# Shaping an antibody Fv against a helical surface of R02472

An isoleucine stands out from a helix of R02472, an uncharacterized protein from Rhizobium meliloti. With a tyrosine one turn away, it offers a hydrophobic patch among acidic neighbours.

Target sequence: MRAAAPALSLLLCCTAPANAQQPEPDCRKAVSQMDLNICADQDYRAADAELNKTYRLVVAAMQATDKELGDIDAAYAGALEALKKAQRAWIGYRDGQCELAGFEARGGSMEPMLVSGCLAELTRKRTAELKELMESAEN

Starting antibody Fv: VH: QVQLVQSGAEVKKPGSSVKVSCKASGYSSINLSISWVRQAPGQGLEWIGGINFYTGKANYNAKFQGRVTITVDKSTTTAYMELSSLRSEDTAVYFCARLLRLLGQYILPVWGQGTTVTVSS VL: DIQMTQSPSSLSASVGDRVTITCKASQSISNYLAWYQQKPGKAPKFLIYAASRLKSGVPDRFSGSGSGTDFTLTISSLQPEDFATYFCQQALKRSATFGQGTKLEIK

Predicted starting complex, target first:
């Protein structure tokens, strides 16, 4: 029995692509699992957009910090690199944690909704952390 | 580049008030605070007071308490110093300076260009 | 209330000279001292913090020393651009106090 290894890309065909050209459901009225998955992904995309906006502001703040401290002594610079390092690590944590959260419904039509819900929640928490950091930096 | 840009020179009569502005360009740093320092002609430097932009809390030299008010506008990142009941002795160049805490030190690494205030009859 | 006393009030020197300016605090301020240079009609320029640390870009002919109440600023070989007034500042409190200044003039 020699089965040709099918491309693992068939397992990825079950991921629900968010396509901006498809009609979006009214998420106030969503009841089908397909619509609930789409709405959870919309919620994650909204949370992600807010994070990206906040992150750009924090990058600018850390660049200003590095410039000011570096003008006194170059050894005091490093805030921006520390921020980037933290964000890269957080992305890995978010993705792994939310893959795990989806296992409650592994292989079912609800799995994408659970993953997207987790992503949205963690992304909003991260946005709040970055806002607090920026408010503290202004003190 | 970070810089402090002050409002232009003022000529005032005794008993009036002056309000000097200090716009902090390029600042988005930890604990943004501004100090105000004046220098009478041919004299040394005298601290007037300062303010923290985040808290809006000002602190003053006791010599000026009751005559000076320091405020901020966060939206424009601008500090203001208003000195009332002006006397001829208040004739000076008024500086704003960035107050930075580094190694526990309160240092003034960046200064505005100065605003000349002349009080004469 | 921490008073800062500089000496001398003025000093005449030639290009190439070694000069020393002193600053005395009315009480111990550890190493919480900064030095500034001011040219006529200009704002003070930040030179030294923590008594002895040079801001980036300050020439190494400038040095600071001291701790407690007694501090010095030394210029090892005076250059034409160094003729200015120099101020010390206690950096212990946000309520800065400055020495009265030392005017360094060309001889």
């Amino acid at each position: 029995m020699r089965a040709a290894a099918p491309a693992l890309s068939l397992l990825l065909c079950c991921t629900a692509p968010a396509n901006a050209q498809q009609p979006e459901p009214d998420c106030r009225k969503a009841v089908s699992q397909m619509d609930l998955n789409i709405c959870a992904d919309q919620d994650y995309r909204a949370a992600d957009a807010e994070l990206n906006k906040t992150y750009r502001l924090v990058v600018a703040a850390m660049q200003a910090t590095d410039k000011e401290l570096g003008d006194i002594d170059a050894a005091y610079a490093g805030a921006l690199e520390a921020l980037k390092k933290a964000q890269r690590a957080w992305i890995g944590y978010r993705d792994g944690q939310c893959e795990l959260a989806g296992f409650e419904a592994r292989g079912g039509s609800m799995e994408p909704m659970l993953v997207s819900g987790c992503l949205a929640e963690l992304t909003r928490k991260r946005t709040a952390e970055l806002k607090e950091l920026m408010e503290s930096a202004e003190n | 580049q970070v810089q402090l840009v002050q409002s232009g020179a003022e000529v005032k009569k005794p008993g009036s008030s002056v309000k000097v502005s200090c716009k902090a360009s390029g600042y988005s740093s930890i604990n943004l605070s501004i100090s105000w320092v004046r220098q009478a002609p041919g004299q040394g430097l005298e601290w007037i007071g300062g303010i923290n932009f985040y808290t809006g809390k000002a602190n003053y030299n006791a010599k000026f308490q009751g005559r000076v008010t320091i405020t901020v506008d966060k939206s424009t990142t601008t500090a203001y110093m208003e000195l009332s009941s002006l006397r001829s002795e208040d004739t000076a160049v008024y500086f704003c300076a960035r107050l930075l805490r580094l190694l526990g030190q309160y240092i003034l690494p960046v200064w505005g260009q100065g605003t000349t205030v002349t009080v004469s009859s | 209330d921490i008073q800062m006393t500089q000496s001398p009030s003025s000093l005449s020197a030639s290009v190439g000279d070694r000069v020393t300016i002193t600053c005395k605090a009315s009480q111990s301020i550890s190493n919480y001292l900064a030095w500034y240079q001011q040219k006529p009609g200009k704002a003070p320029k930040f030179l030294i913090y923590a008594a002895s640390r040079l801001k980036s870009g300050v020439p190494d002919r400038f040095s600071g020393s001291g701790s407690g109440t007694d501090f010095t600023l030394t210029i090892s070989s005076l250059q034409p651009e160094d003729f200015a007034t120099y101020f010390c500042q206690q950096a212990l409190k946000r309520s800065a106090t400055f020495g009265q200044g030392t005017k360094l003039e060309i001889k």

All structures and binding outcomes described here are computed predictions, not measurements. Binder residues carry H: for the heavy chain or L: for the light chain, and target residues have no prefix. Numbering is sequential along each chain.

In the starting design, H:L102 and L:Y49 rest against I72 and Y76, and L:F46 also meets I72. L:Y49 and L:R53 hydrogen-bond to Y76, while L:S56 pairs with I72 backbone to backbone. H:R98 forms a salt bridge with E68, which H:L100 also touches, and H:Y54 lies against E135. Each trial alters the parent sequence, meaning the best design so far.

## Trial 1: H:L108F/L:R53K

The binder bearing H:L108F/L:R53K is predicted to engage the target about as tightly as the parent sequence, which stays. Position H:108 makes no lasting contact with either side chain. In CDR-L2, lysine gives up the arginine's hydrogen bond and only grazes Y76, suggesting that this bond is dispensable or offset by new contacts elsewhere.

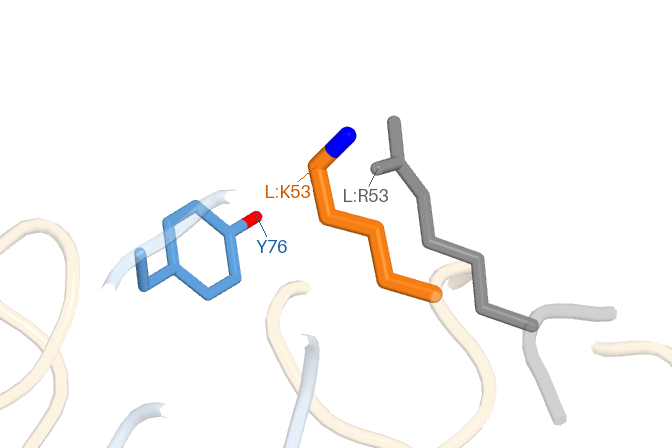
L:R53K beside Y76, with the old side chain gray, the new one orange and the target residue blue. The close-ups each come from a single predicted structure, whose polar contacts are dashed; the discussion ignores those that don't recur across predictions.

## Trial 2: H:S29T

The computed binding verdict for H:S29T is steady, and the change is dropped. This CDR-H1 serine has no stable contact, and threonine, larger by a methyl group, merely brushes E138.

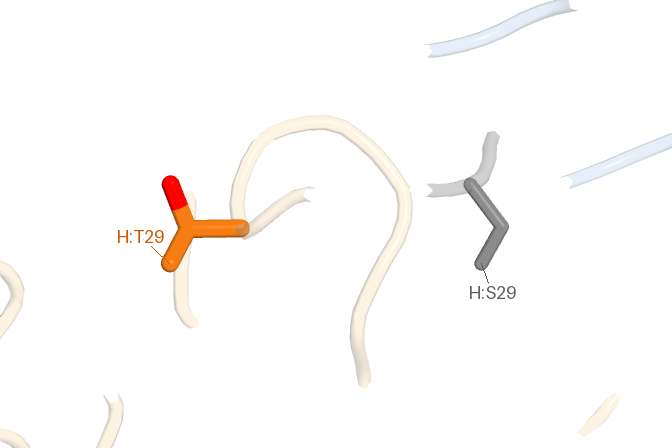
H:S29T, with the old binder laid onto the new pose and no target residue near enough to draw.

## Trial 3: H:I30V/H:T55K

Predicted affinity for H:I30V/H:T55K is slightly improved, and both changes enter the parent sequence. In CDR-H1, isoleucine only skims E138, whereas valine settles against A61 and M134, more natural partners for a nonpolar side chain. In CDR-H2, lysine brings a positive charge to the edge of E135, where threonine has no lasting contact. Either change could account for the gain.

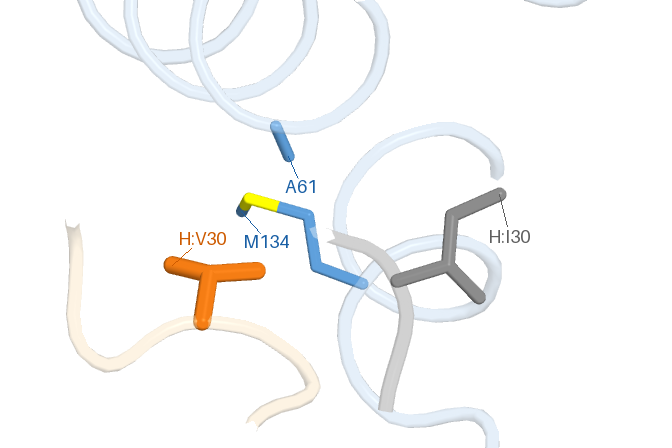
H:I30V with A61 and M134, the old binder superposed on the new pose.

## Trial 4: H:S28N/H:Q105L/L:L54R

Where H:S28N/H:Q105L/L:L54R is made, modelled affinity climbs slightly, and all three changes are carried forward. Unlike the serine, H:N28 lightly touches L57, A60, A61 and M134. Position H:105 still has no settled partner, and L:54 grazes I72 before and after. Such faint contacts do not explain the gain.

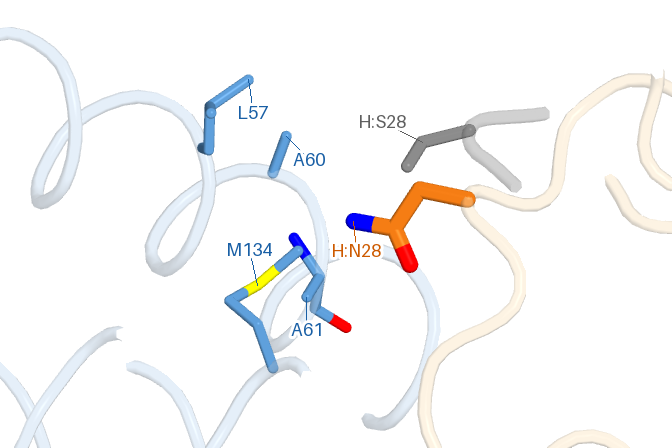
H:S28N near L57, A60, A61 and M134.

## Trial 5: H:V30I/H:K55S

With H:V30I/H:K55S, the binder is expected to hold the target about as tightly as the parent sequence, so neither change is kept. Isoleucine extends the valine's contact with M134 to M62 and L133, while H:55 remains at the fringe of A137. Elsewhere, the salt bridge from L:R94 to E138 disappears. Broader hydrophobic contact brings no net benefit in this combination.

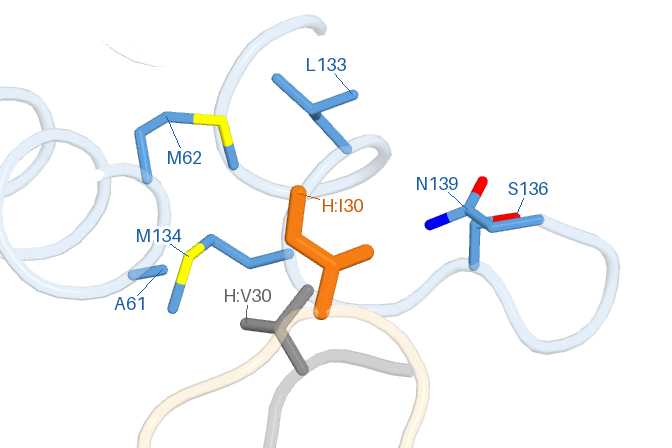
H:V30I among A61, M62, L133, M134, S136 and N139.

## Trial 6: H:V30S/H:L102I

The predicted verdict on H:V30S/H:L102I is worsened binding, and the pair is discarded. Serine still meets M134, but sets a hydroxyl against a nonpolar side chain. In CDR-H3, isoleucine keeps the leucine's contacts with I72 and Y76 and adds L69. H:Y54 also loses its packing against E135. Either polarity at H:30 or altered branching at H:102 could be responsible.

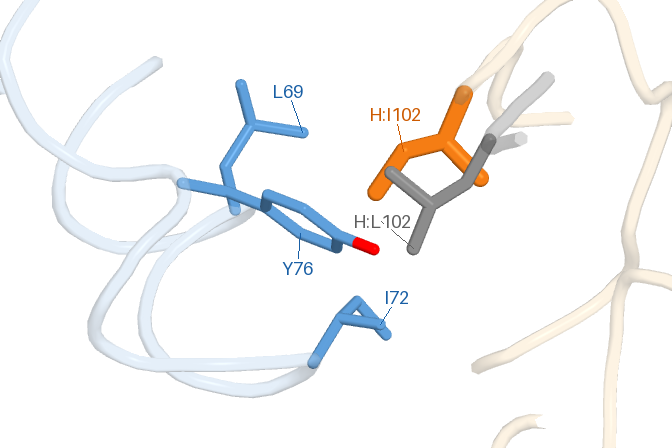
H:L102I with L69, I72 and Y76.

## Trial 7: H:N52G

Computed affinity for H:N52G is essentially unaltered, and the parent sequence stands. Removing this CDR-H2 side chain trades packing against A137 for a glancing contact with E138. The asparagine seems to contribute little, although a new hydrogen bond from H:Y27 to E68 may mask a loss.

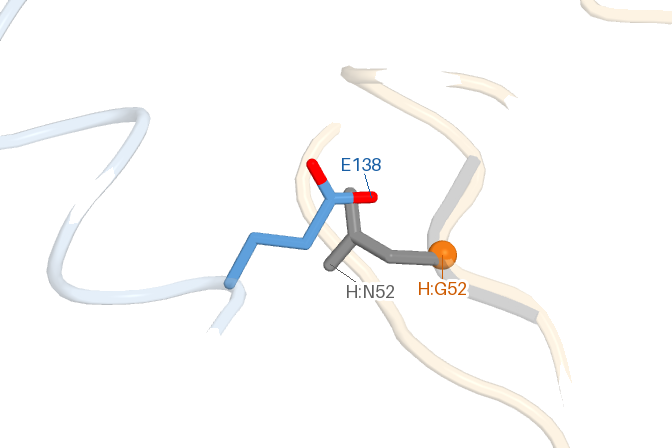
H:N52G near E138, with the old binder overlaid on the new pose.

## Trial 8: H:N31R/H:L100I

With H:N31R/H:L100I in place, predicted affinity climbs, and this design becomes the parent sequence. In CDR-H1, asparagine rests only against A137. Arginine also lies along A61, M62, L133 and M134, and hydrogen-bonds to T65 and the backbone of L133. Its long aliphatic stem suits a nonpolar surface, while its tip can reach oxygen atoms beyond.

H:I100 only skims E68, L69 and I72, whereas leucine sits firmly against the first two. The contacts point to arginine as the source of the gain, but neither change is tested alone.

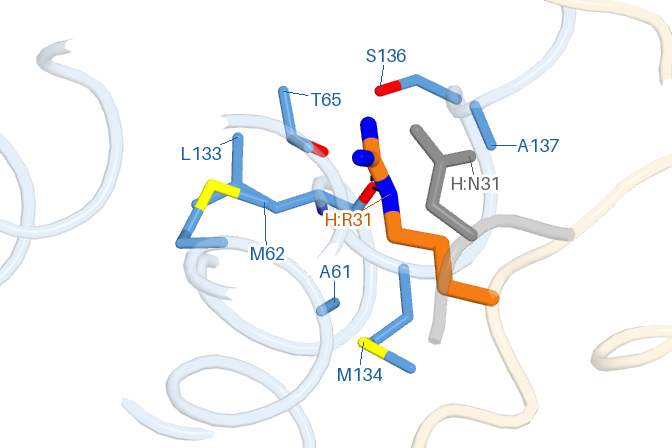
H:N31R with A61, M62, T65, L133, M134, S136 and A137, the old binder laid onto the new pose.

## Trial 9: H:R101L/H:L103M

The binder carrying H:R101L/H:L103M is modelled as binding about as tightly as the parent sequence, and is set aside. At H:101, a hydrogen bond to the N139 backbone gives way to packing against A137 and E138, possibly an even exchange. Methionine at H:103 just brushes Y76, as leucine does.

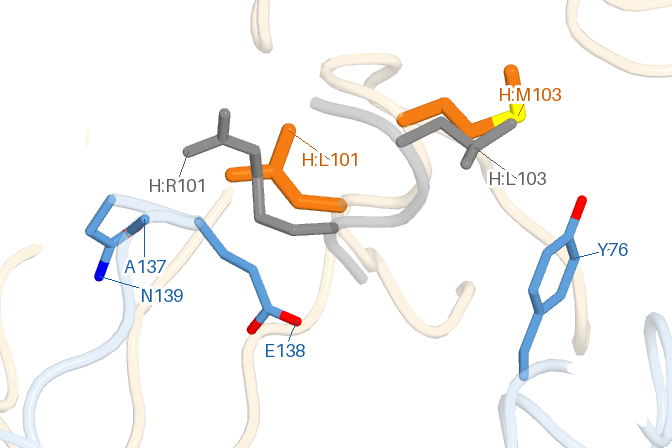
H:R101L/H:L103M with Y76, A137, E138 and N139.

## Trial 10: H:I51H

For H:I51H, the modelled binding verdict is steady, so isoleucine stays. Neither side chain makes lasting contact with the target. H:R31 exchanges its hydrogen bond to T65 for bonds to S136 and the M134 backbone, suggesting that its tip has a choice of partners.

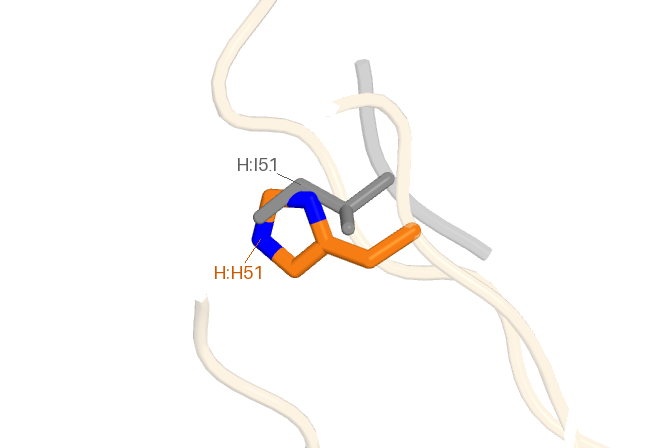
H:I51H, with no target residue close enough to show.

## Trial 11: H:N52H

Expected affinity for H:N52H is slightly improved, and the change joins the parent sequence. Asparagine now only grazes M134, E135 and E138, whereas histidine rests against E135 and hydrogen-bonds to the A137 backbone. This change is isolated, so the gain belongs to it. The larger polar ring probably spans the gap better, though new contacts between H:R31 and N139 may also help.

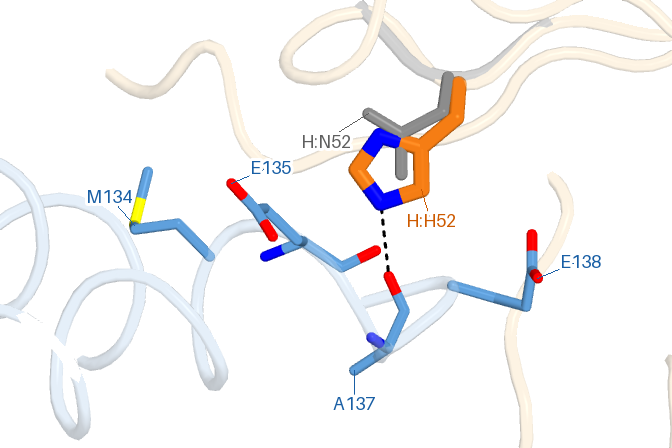
H:N52H beside M134, E135, A137 and E138.

## Trial 12: H:L102Y/L:S56I

Where H:L102Y/L:S56I is made, computed affinity is preserved, and neither change is adopted. Tyrosine keeps the contact with L69 but leaves I72 and Y76 to hydrogen-bond with D73. L:I56 adds packing from D71 through A74 and retains the bond to I72, which uses only backbone atoms. Contacts lost in CDR-H1 may cancel these additions.

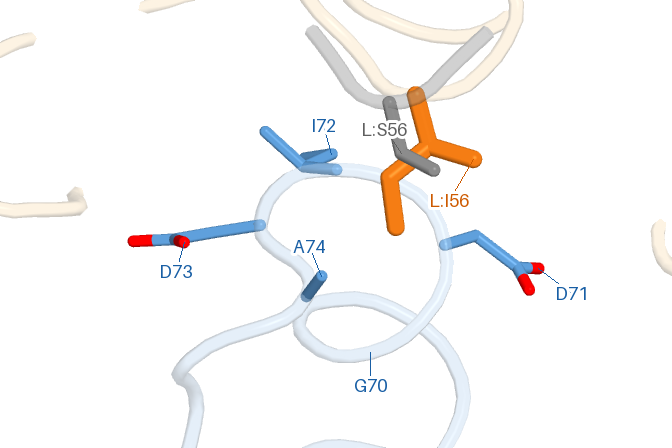
L:S56I alongside G70, D71, I72, D73 and A74.

## Trial 13: H:I100S/L:R53F

The binder bearing H:I100S/L:R53F is predicted to engage the target less tightly than the parent sequence, and is rejected. Serine replaces the isoleucine's packing against E68 and N139 with a hydrogen bond to E68, and H:Y27 loses its hold on that glutamate. Phenylalanine cannot reproduce the arginine's hydrogen bond to Y76. That bond also vanishes in trials 1 and 9 without net cost, so lost bulk at H:100 is a plausible cause, though unproven.

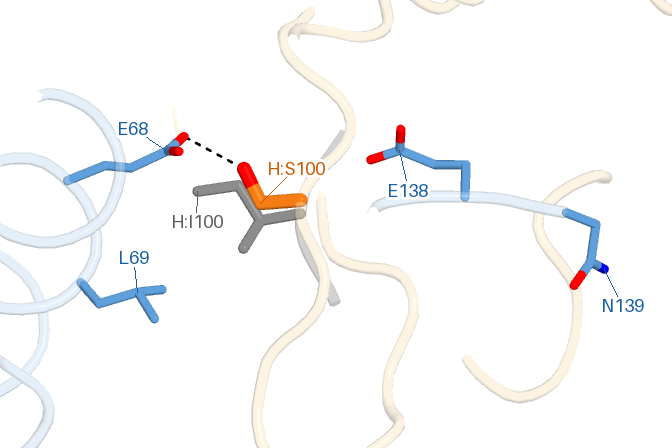
H:I100S with E68, L69, E138 and N139.

## Trial 14: L:Y49I

The predicted binding verdict for L:Y49I is steady, and tyrosine is retained. This framework residue lies against I72 and Y76 and hydrogen-bonds to the latter, while isoleucine makes no stable contact. New packing between H:L103 and Y76 may compensate. Even a well-connected residue can be replaceable.

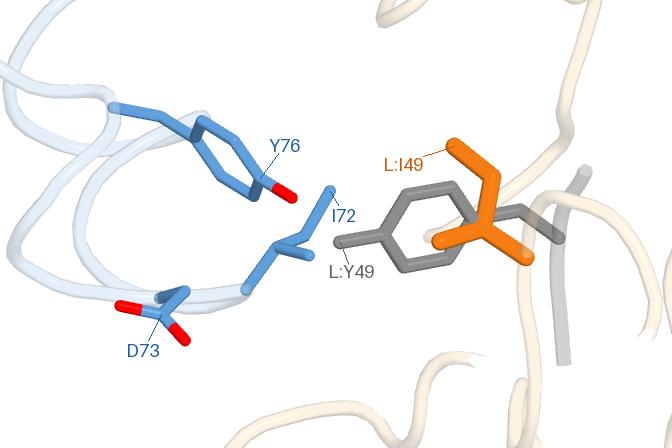
L:Y49I near I72, D73 and Y76.

## Trial 15: L:K55A

Modelled affinity for L:K55A is about the same, leaving the parent sequence in place. The CDR-L2 lysine only skirts D71 and I72, and alanine loses even that contact. Being near an acidic residue apparently does not make this positive charge important.

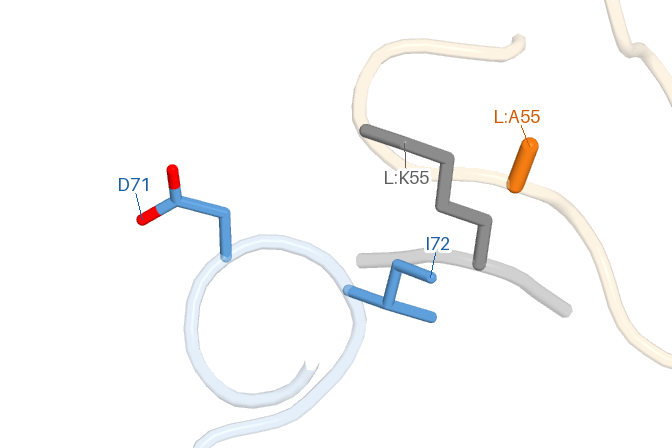
L:K55A near D71 and I72.

## Trial 16: H:H52G/H:K55S

With H:H52G/H:K55S, expected affinity slips slightly, and the pair is dropped. Histidine and lysine both lie against E135 and hydrogen-bond to the target backbone. Glycine only grazes E138, while serine and the neighbouring binder backbone hydrogen-bond to it. These bonds seem not quite to repay the loss. Removing histidine would fit trials 7 and 11, but the lysine's share is unresolved.

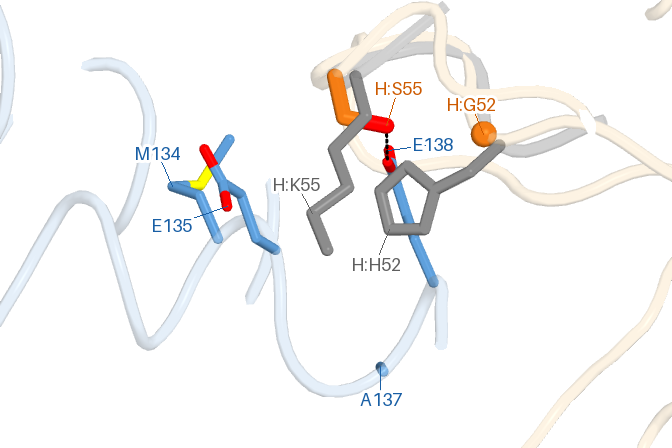
H:H52G/H:K55S with M134, E135, A137 and E138.

## Trial 17: H:S29L/H:H52G

The binder carrying H:S29L/H:H52G is computed to hold the target less tightly than the parent sequence, which stays. The small serine fits against A60 and A61, whereas leucine finds no lasting contact, and H:R31 loses its packing against A61 and M62. Glycine again forfeits the histidine's contacts. The decline exceeds that in trial 16, suggesting that leucine's bulk unsettles CDR-H1, although it is not tested alone.

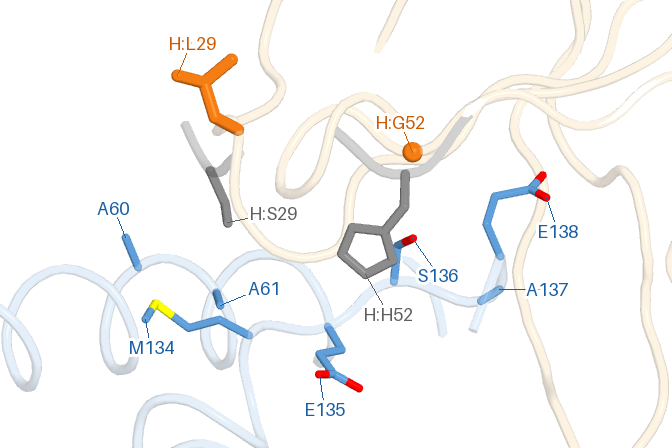
H:S29L/H:H52G with A60, A61 and M134 through E138, the old binder superposed on the new pose.

## The resulting design

The best design is that of trial 11, which carries H:S28N/H:I30V/H:N31R/H:N52H/H:T55K/H:L100I/H:Q105L/L:L54R. Its predicted binding is far better than that of the starting design, and its interface is modelled with moderate confidence.

Final sequence: VH: QVQLVQSGAEVKKPGSSVKVSCKASGYNSVRLSISWVRQAPGQGLEWIGGIHFYKGKANYNAKFQGRVTITVDKSTTTAYMELSSLRSEDTAVYFCARLIRLLGLYILPVWGQGTTVTVSS VL: DIQMTQSPSSLSASVGDRVTITCKASQSISNYLAWYQQKPGKAPKFLIYAASRRKSGVPDRFSGSGSGTDFTLTISSLQPEDFATYFCQQALKRSATFGQGTKLEIK

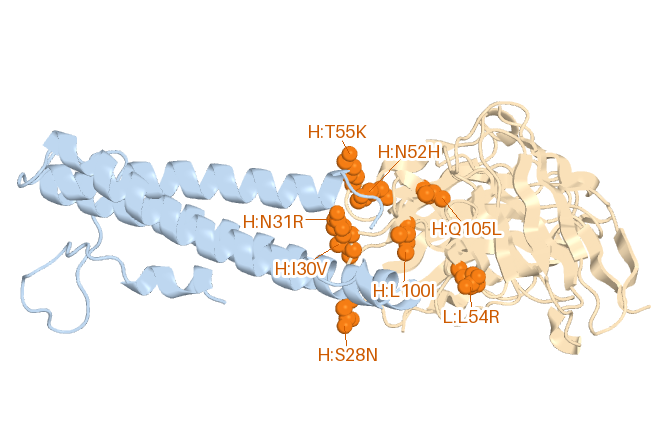
The whole final complex, with the target pale blue, the binder pale orange and side chains that differ from the start as orange spheres.

## What this target wants from a binder

The predictions favor a binder that covers I72 and Y76 while its heavy chain reaches the nonpolar surface of A61, M62, L133 and M134 and the target's C-terminal residues. The preferred design has a long side chain with a hydrogen-bonding tip, arginine, at H:31, introduced together with isoleucine at H:100. Histidine at H:52 adds a small, separately demonstrated gain, resting against E135 alongside H:Y54 and H:K55.

Hydrophobic H:L102, H:P109 and L:F46 cover I72, while H:R98 and L:R94 supply positive partners for E68 and E138. These roles rest mainly on the modelled structure. The nearby light-chain positions L:49 and L:55 each tolerate a smaller, nonpolar residue.

The predictions disfavor serine at H:30 combined with isoleucine at H:102, serine at H:100 combined with phenylalanine at L:53, and glycine in place of H:H52, especially with leucine at H:29. Because these losses all come from paired changes, the cautious reading is to keep H:29 small, H:30 and H:100 aliphatic, and histidine at H:52.